Scientist: The target is an adhesin from Bacillales.

Target sequence: MIITDEAKEAFKTLFHQYESENIRVYFAGQGEGSPEIGLSFDVPEENDVIQTINGIKVAIDPQILFVAEELTLDVQDTPEGRGIVMTGGPEQIM

Starting minibinder sequence: SPFVVTRKEVKEIVRRKEKEGYTNLSVRLFKTKRGREYYFLAFRKKVNGENVFLFMLIQKKKGDQ

Structure prediction before any mutation:
Amino acid sequence: MIITDEAKEAFKTLFHQYESENIRVYFAGQGEGSPEIGLSFDVPEENDVIQTINGIKVAIDPQILFVAEELTLDVQDTPEGRGIVMTGGPEQIM
Amino acid sequence: SPFVVTRKEVKEIVRRKEKEGYTNLSVRLFKTKRGREYYFLAFRKKVNGENVFLFMLIQKKKGDQ
């Protein structure tokens, strides 16, 4: 998993606002050909794999551990505000 | 972001994201220990067969239903 410096700073702000210490990346259901991946600020679940990535504590649902390792978390600014974008990792060139 | 939104404005955000090719996965309302309320929006878009997820946290306007 890659967390960009921009996403790290965004998560620090969100942790303050949510009164949270971690993100949780979890299995949200089976999509067509690939899993649906969720993001939350909930406390880790019992079987979650805990990693620190770019200084951010991440609780990873073990069902998606190897998929999560290929993910990139970045910031997307929109007219409606700042969003966290999560993509399937670095296999796409530029 | 200092932007605060009503329920109607959240529906407009969802509609705009759908026009951009996103599927809305959820709209959740969260309340902090200090009583501040936030909408948590989740979206997914397929790009070349791969999922792109977008998550947005937007403060709810105080007093909105």
């Amino acid at each position: 998993m890659i967390i960009t410096d921009e996403a790290k700073e965004a998560f620090k702000t969100l942790f303050h606002q949510y009164e949270s210490e971690n993100i949780r990346v979890y299995f949200a259901g089976q999509g067509e050909g690939s899993p649906e991946i969720g993001l939350s600020f909930d406390v880790p679940e019992e079987n979650d794999v805990i990693q620190t990535i770019n200084g951010i504590k991440v609780a990873i649902d073990p069902q998606i551990l190897f998929v999560a390792e290929e993910l990139t978390l970045d910031v997307q600014d929109t007219p409606e505000g700042r969003g966290i974008v999560m993509t399937g990792g670095p296999e796409q060139i530029m | 972001s200092p932007f605060v939104v009503t329920r109607k404005e959240v529906k407009e955000i969802v509609r705009r994201k759908e026009k951009e090719g996103y599927t809305n996965l959820s709209v959740r309302l969260f309340k902090t220990k200090r009583g501040r309320e936030y909408y948590f929006l989740a979206f997914r878009k397929k790009v070349n067969g791969e999922n792109v997820f977008l998550f947005m946290l937007i403060q709810k306007k105080k007093g909105d239903q």

All structures and binding outcomes here are computed predictions, not measurements.

Would a candidate with Ile58Leu in the binder outcompete the starting design, our reference?

Colleague: Plausibly not; the predictions have them evenly matched. On the binder's third strand, isoleucine only grazes the target's Glu80, and leucine, similar in size and chemistry, does the same. The reference stays.

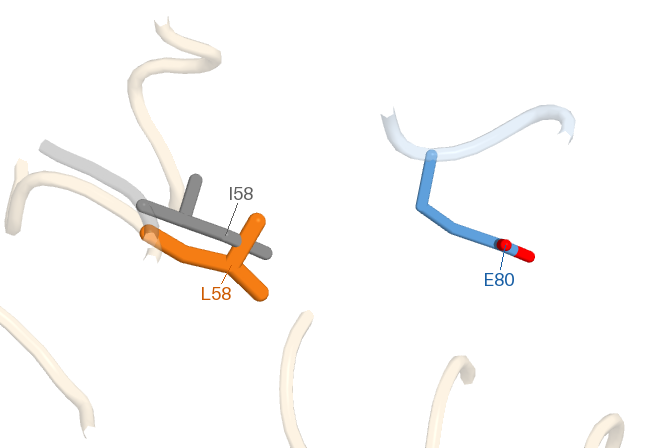
Ile58Leu beside target Glu80, with the old side chain gray, the new one orange and the target's residues blue. The close-ups each come from a single predicted structure, whose polar contacts are dashed; only those that persist from model to model count as bonds in the text.

Scientist: True or false: with Phe55Ile, the binder no longer binds as well as the reference.

Colleague: True, it is predicted to bind less well. Phe55, also on the third strand, rests against the target's Gly38, Leu39 and Met86, and forms a backbone hydrogen bond with its Ile84. The candidate cannot be placed reliably on the target, so its contacts are unknown. Perhaps a short, branched side chain cannot cover the same surface. We keep phenylalanine.

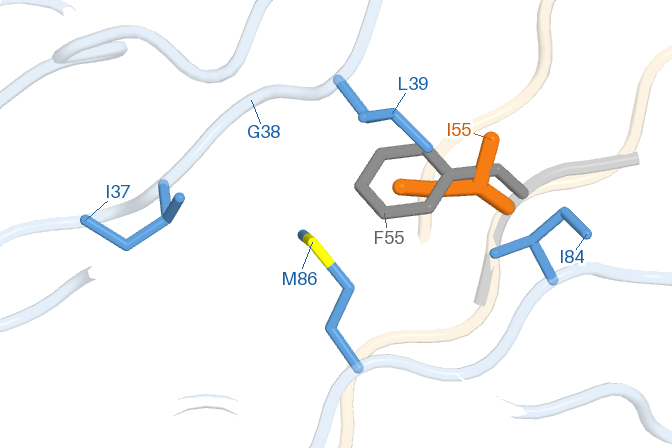
Phe55Ile with target Ile37, Gly38, Leu39, Ile84 and Met86.

Scientist: If we introduce Ile58Tyr, should we expect the binder to improve?

Colleague: Yes, improvement is expected. Where isoleucine hardly reaches target Glu80, tyrosine lies against it and hydrogen bonds to its backbone. Binder Met56 also gains contact with target Gly81 and Arg82. The broad ring may seat this end of the strand better against that loop. This becomes the reference.

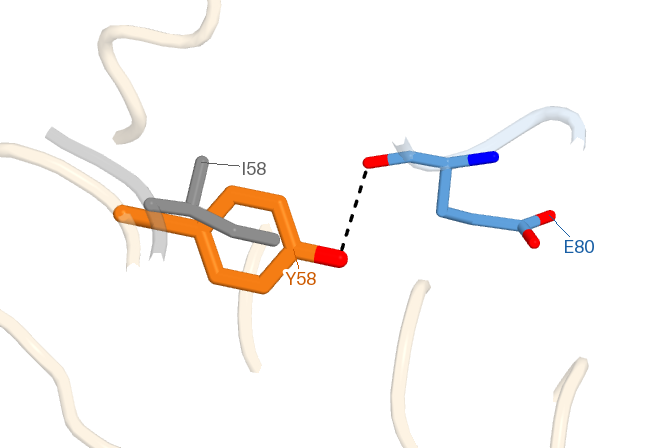
Ile58Tyr beside target Glu80.

Scientist: Would Leu54Ala be worth keeping for binding?

Colleague: No, predicted binding declines sharply. Leu54, on the third strand, covers the target's Gly83, and with alanine no dependable bound arrangement emerges. Glycine has no side chain, so the binder probably has to supply the bulk here, and a methyl group offers little. Leucine stays.

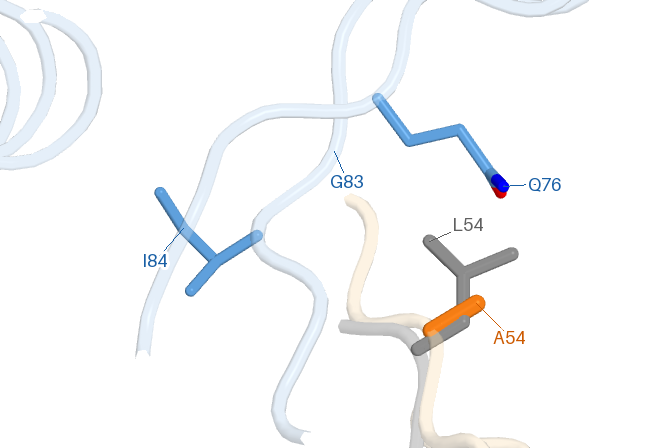
Leu54Ala, overlaid on the reference's pose, with target Gln76, Gly83 and Ile84.

Scientist: How does Tyr58Phe look for binding?

Colleague: Unremarkable, with predicted binding about the same. Removing the hydroxyl removes the hydrogen bond to target Glu80, but the ring still leans on that residue. This suggests that the aromatic ring, more than the hydrogen bond, gives tyrosine its advantage over isoleucine. The reference keeps tyrosine.

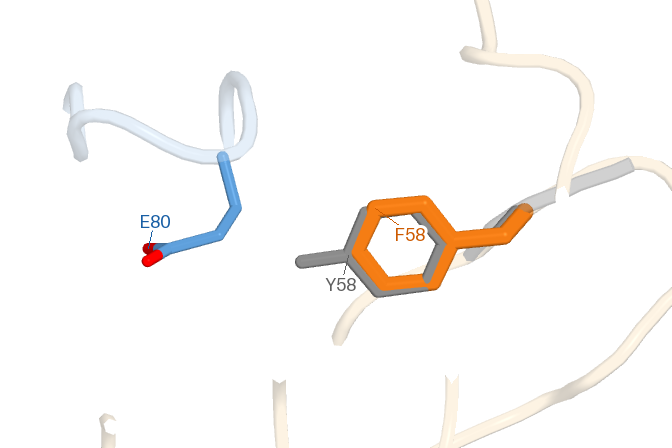
Tyr58Phe beside target Glu80.

Scientist: Can Leu57Met be regarded as beneficial for engaging the target?

Colleague: Yes, it is predicted to be beneficial, and it carries forward. Both side chains reach from the third strand to Leu14 and Tyr18 on a target helix, so the contacts alone don't explain the gain. Methionine is unbranched and flexible, and may fit that hydrophobic surface more comfortably.

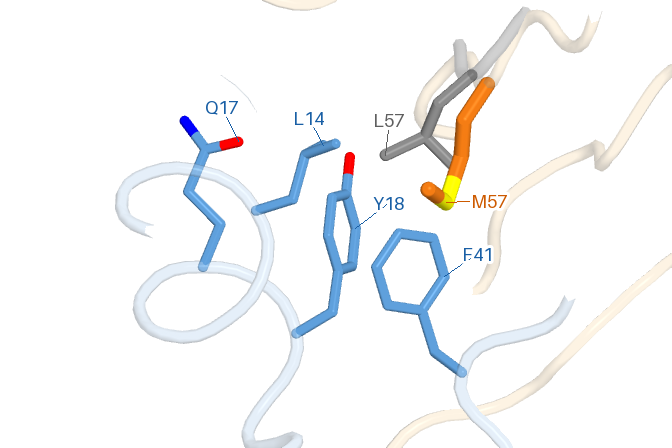
Leu57Met with target Leu14, Gln17, Tyr18 and Phe41.

Scientist: Would the Phe3Ile candidate outcompete this reference?

Colleague: Yes, the prediction is that it would, making it the new reference. Phe3, in a loop near the binder's N-terminus, presses against target Glu80 and Gly81, which isoleucine only brushes. Elsewhere, hydrogen bonds appear from binder Arg34's backbone to target Glu19, and from binder Lys46 to target Glu32's backbone. Since local contact shrinks, the benefit may be indirect.

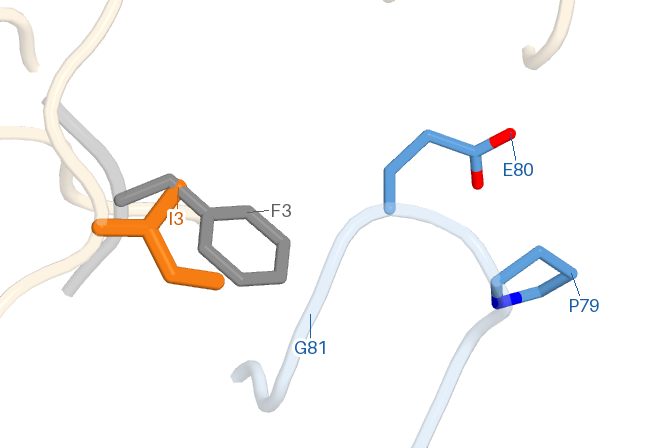
Phe3Ile with target Pro79, Glu80 and Gly81.

Scientist: True or false: with Phe40Met, the binder falls behind the reference.

Colleague: False; it binds better in the prediction. On the second strand, Phe40 touches target Leu39, Ser40 and Phe41, while methionine keeps only Leu39. However, binder Phe30 now meets target Ser40, and binder Tyr38 hydrogen bonds to the backbone of target Phe41. A slimmer side chain may let its neighbors settle closer, although some contacts elsewhere go, including that new bond from binder Lys46. Methionine joins the reference.

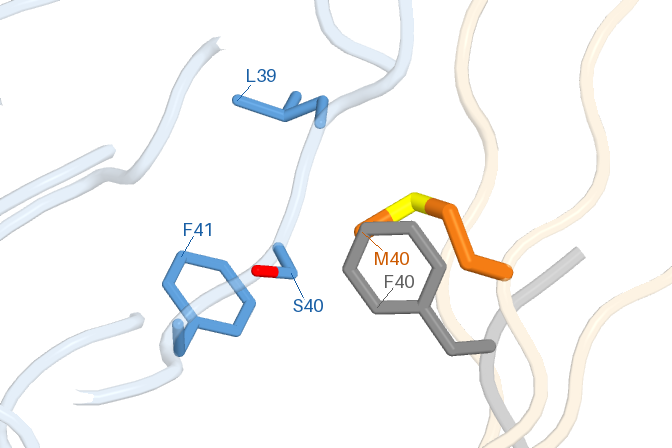
Phe40Met with target Leu39, Ser40 and Phe41.

Scientist: If we introduce Phe55Met, should we expect an improvement?

Colleague: No, expect a large decline. Methionine retains the backbone bond to target Ile84, but its side chain lies against the target's Leu39, Phe41 and Ile84, leaving Gly38 and Met86, which the ring covers. Binder Tyr38 also loses its hold on target Phe41. A flat ring seems to suit the surface over the glycine better than a flexible chain, so Phe55 stays.

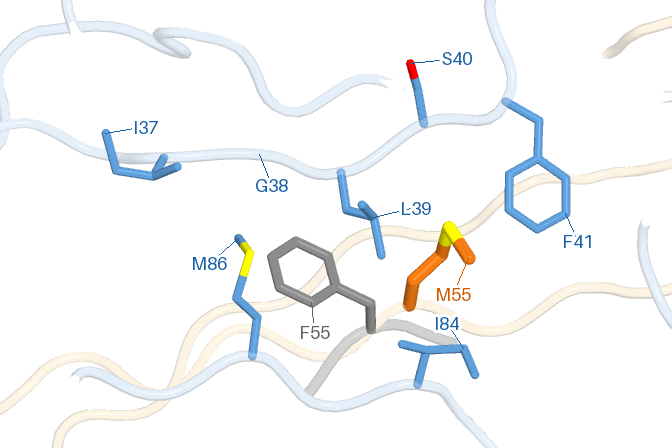
Phe55Met with target Gly38, Leu39, Phe41, Ile84 and Met86.

Scientist: If Met56Ala were adopted, would it be worth keeping?

Colleague: No, computed binding drops steeply. Met56 extends from the third strand along target Gly81, Arg82 and Gly83, whereas alanine makes no lasting contact. Binder Met40 also leaves target Leu39, and a new salt bridge from binder Arg16 to target Glu80 apparently cannot compensate. The position probably needs a longer side chain's reach, and we retain methionine.

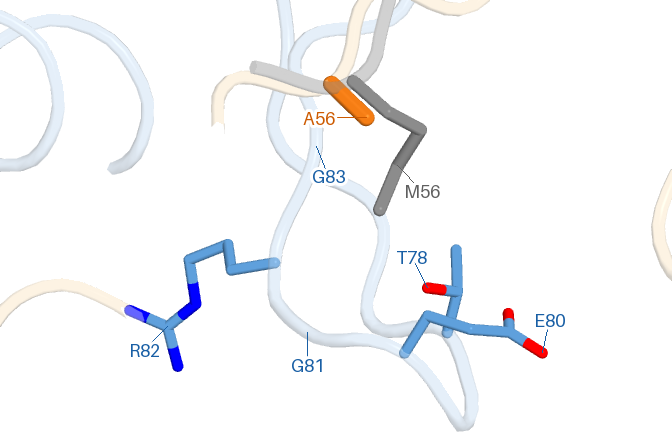
Met56Ala with target Thr78, Glu80, Gly81, Arg82 and Gly83.

Scientist: How does Lys17Arg look for binding?

Colleague: Poor; predicted binding deteriorates. From the binder's helix, Lys17 hydrogen bonds to target Thr78, forms a salt bridge with target Glu80 and lies against both. Arginine preserves all of this except the close packing with Glu80. Its bulkier charged tip may be harder to accommodate beside this loop. Lysine stays.

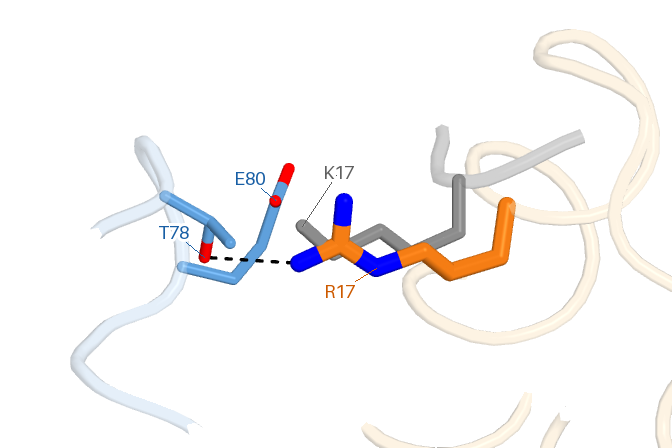
Lys17Arg with target Thr78 and Glu80.

Scientist: Can Lys17Gly be regarded as beneficial?

Colleague: No, it is predicted to be inconsequential, so the reference stands. Glycine gives up all of lysine's steady contacts. Meanwhile, binder Arg16 forms a salt bridge with target Glu80, and binder Glu20 no longer sits near that like charge, which may compensate. Both shifts also occur with arginine at 17, so lost packing alone cannot explain that candidate's decline. Lysine's contacts appear dispensable.

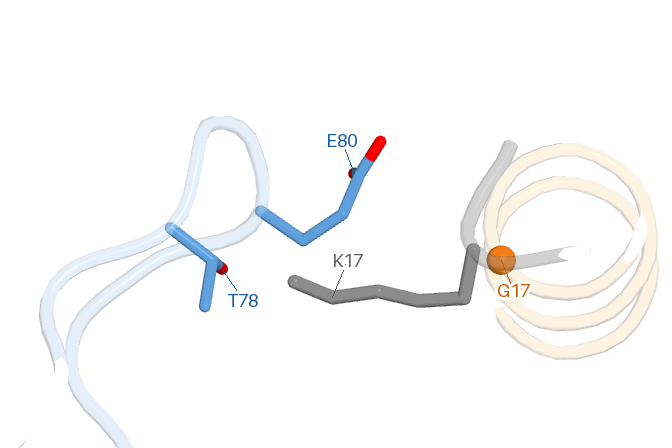
Lys17Gly with target Thr78 and Glu80.

Scientist: Would the Tyr38Val candidate outcompete the reference?

Colleague: No, it is expected to lose. Tyr38, on the second strand, touches target Tyr18 and Phe41 and hydrogen bonds to the latter's backbone. Valine reaches only Tyr18, and binder Phe30, Thr32 and Met40 lose contacts too. Tyrosine's span probably matters, though this substitution cannot separate the ring's contribution from the hydroxyl's. We keep Tyr38.

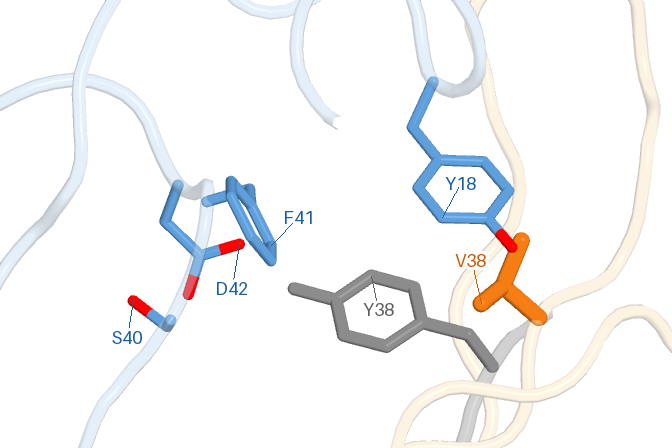
Tyr38Val with target Tyr18, Ser40, Phe41 and Asp42.

Scientist: True or false: with Phe55Leu, the binder no longer matches the reference.

Colleague: True, modelled binding is far weaker. Leucine preserves the backbone bond to target Ile84 but loses the ring's contacts with target Gly38, Leu39 and Met86. With isoleucine, methionine and leucine all falling short, hydrophobicity alone seems insufficient, and the ring's size and flatness probably matter. Phenylalanine remains.

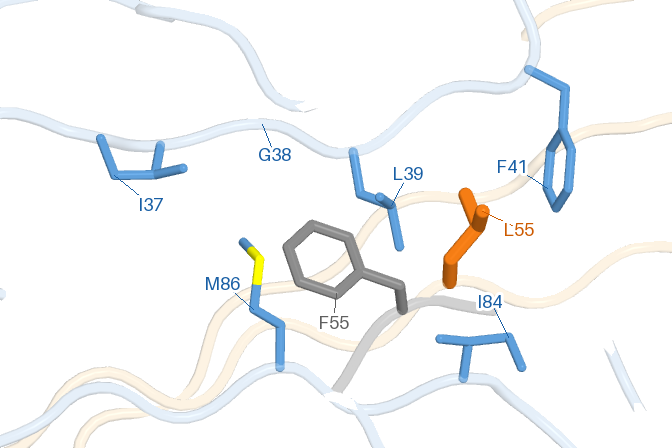
Phe55Leu with target Gly38, Leu39, Ile84 and Met86.

Scientist: Should we expect the binder to improve with Ile13His?

Colleague: No, expect no meaningful change. Either side chain on the binder's helix rests against target Glu80, so this position seems to tolerate a more polar residue. Binder Lys17 loses its hydrogen bond to target Thr78 at no apparent cost. The reference keeps isoleucine.

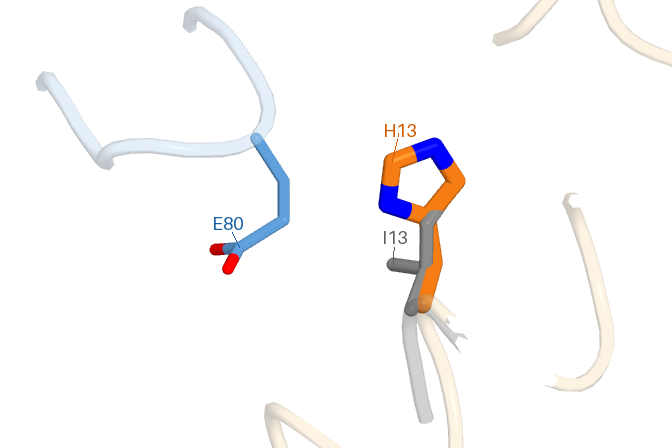
Ile13His beside target Glu80.

Scientist: Would Phe53Tyr be worth adopting for binding?

Colleague: Not especially; predicted binding barely changes. This third-strand position keeps its backbone hydrogen bond with target Met86. Phenylalanine nestles against target Ile93 and Met94, while tyrosine instead hydrogen bonds to the backbone of Ile93. Trading packing for a polar contact appears to break even, and phenylalanine stays.

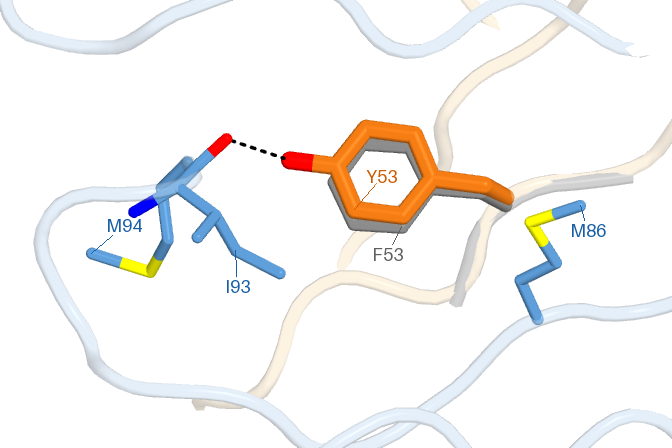
Phe53Tyr with target Met86, Ile93 and Met94.

Scientist: How does Leu25Tyr look for binding?

Colleague: Unremarkable, with computed binding essentially unchanged. On the first strand, leucine touches target Met94. Tyrosine instead lies against target Glu36 and Ile37 and hydrogen bonds to the latter's backbone. The new contacts may simply offset those lost, so the reference keeps leucine.

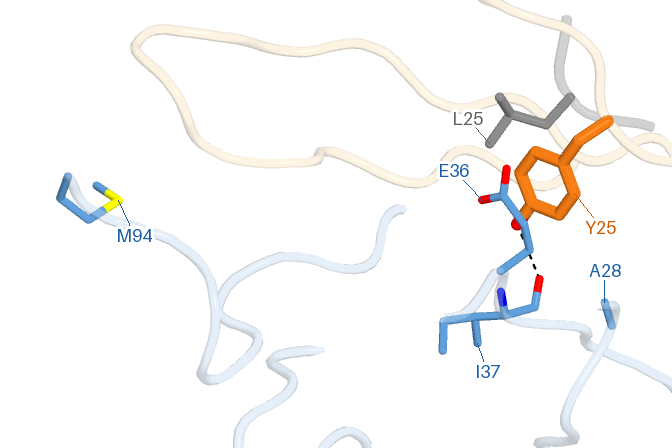
Leu25Tyr with target Ala28, Glu36, Ile37 and Met94.

Scientist: Which design comes out best overall?

Colleague: The one carrying Phe3Ile/Phe40Met/Leu57Met/Ile58Tyr. It is predicted to bind far better than the start, with a confidently modelled interface.

Final sequence: SPIVVTRKEVKEIVRRKEKEGYTNLSVRLFKTKRGREYYMLAFRKKVNGENVFLFMMYQKKKGDQ

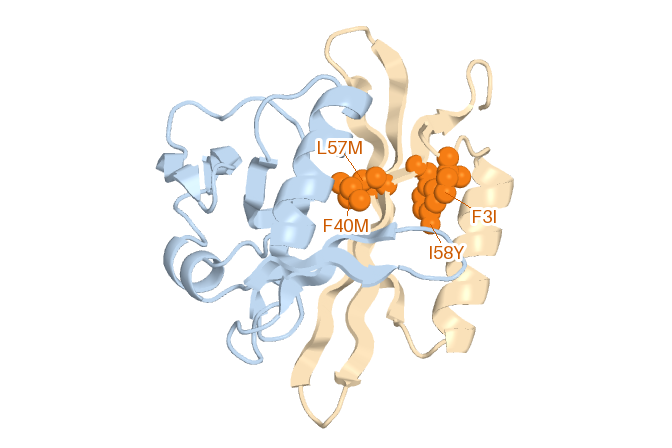
The final complex, with the target pale blue, the binder pale orange and the Phe3Ile/Phe40Met/Leu57Met/Ile58Tyr side chains as orange spheres.

Scientist: So what does this target want from a binder?

Colleague: The predictions favor an interface built on the binder's third strand, where positions 53 and 55 pair backbone to backbone with target Met86 and Ile84. Along that strand, they favor leucine at 54 over target Gly83, phenylalanine at 55 over target Gly38, Leu39 and Met86, and methionine at 56 along target Gly81 to Gly83. They also prefer methionine at 57 against target Leu14 and Tyr18, and an aromatic ring at 58 beside target Glu80, with the hydroxyl optional.

Elsewhere on the binder, they favor tyrosine at 38, spanning target Tyr18 and Phe41. Larger is not always better: methionine at 40 and isoleucine at 3 both outrank phenylalanine. The substitutions tried at 13, 25 and 53 make little predicted difference, even where they add a hydrogen bond.

Above all, the predictions argue against replacing the binder's ring at 55 with an aliphatic chain, or trimming 54 or 56 to alanine. They also disfavor valine at 38 and arginine at 17, even though that position tolerates glycine.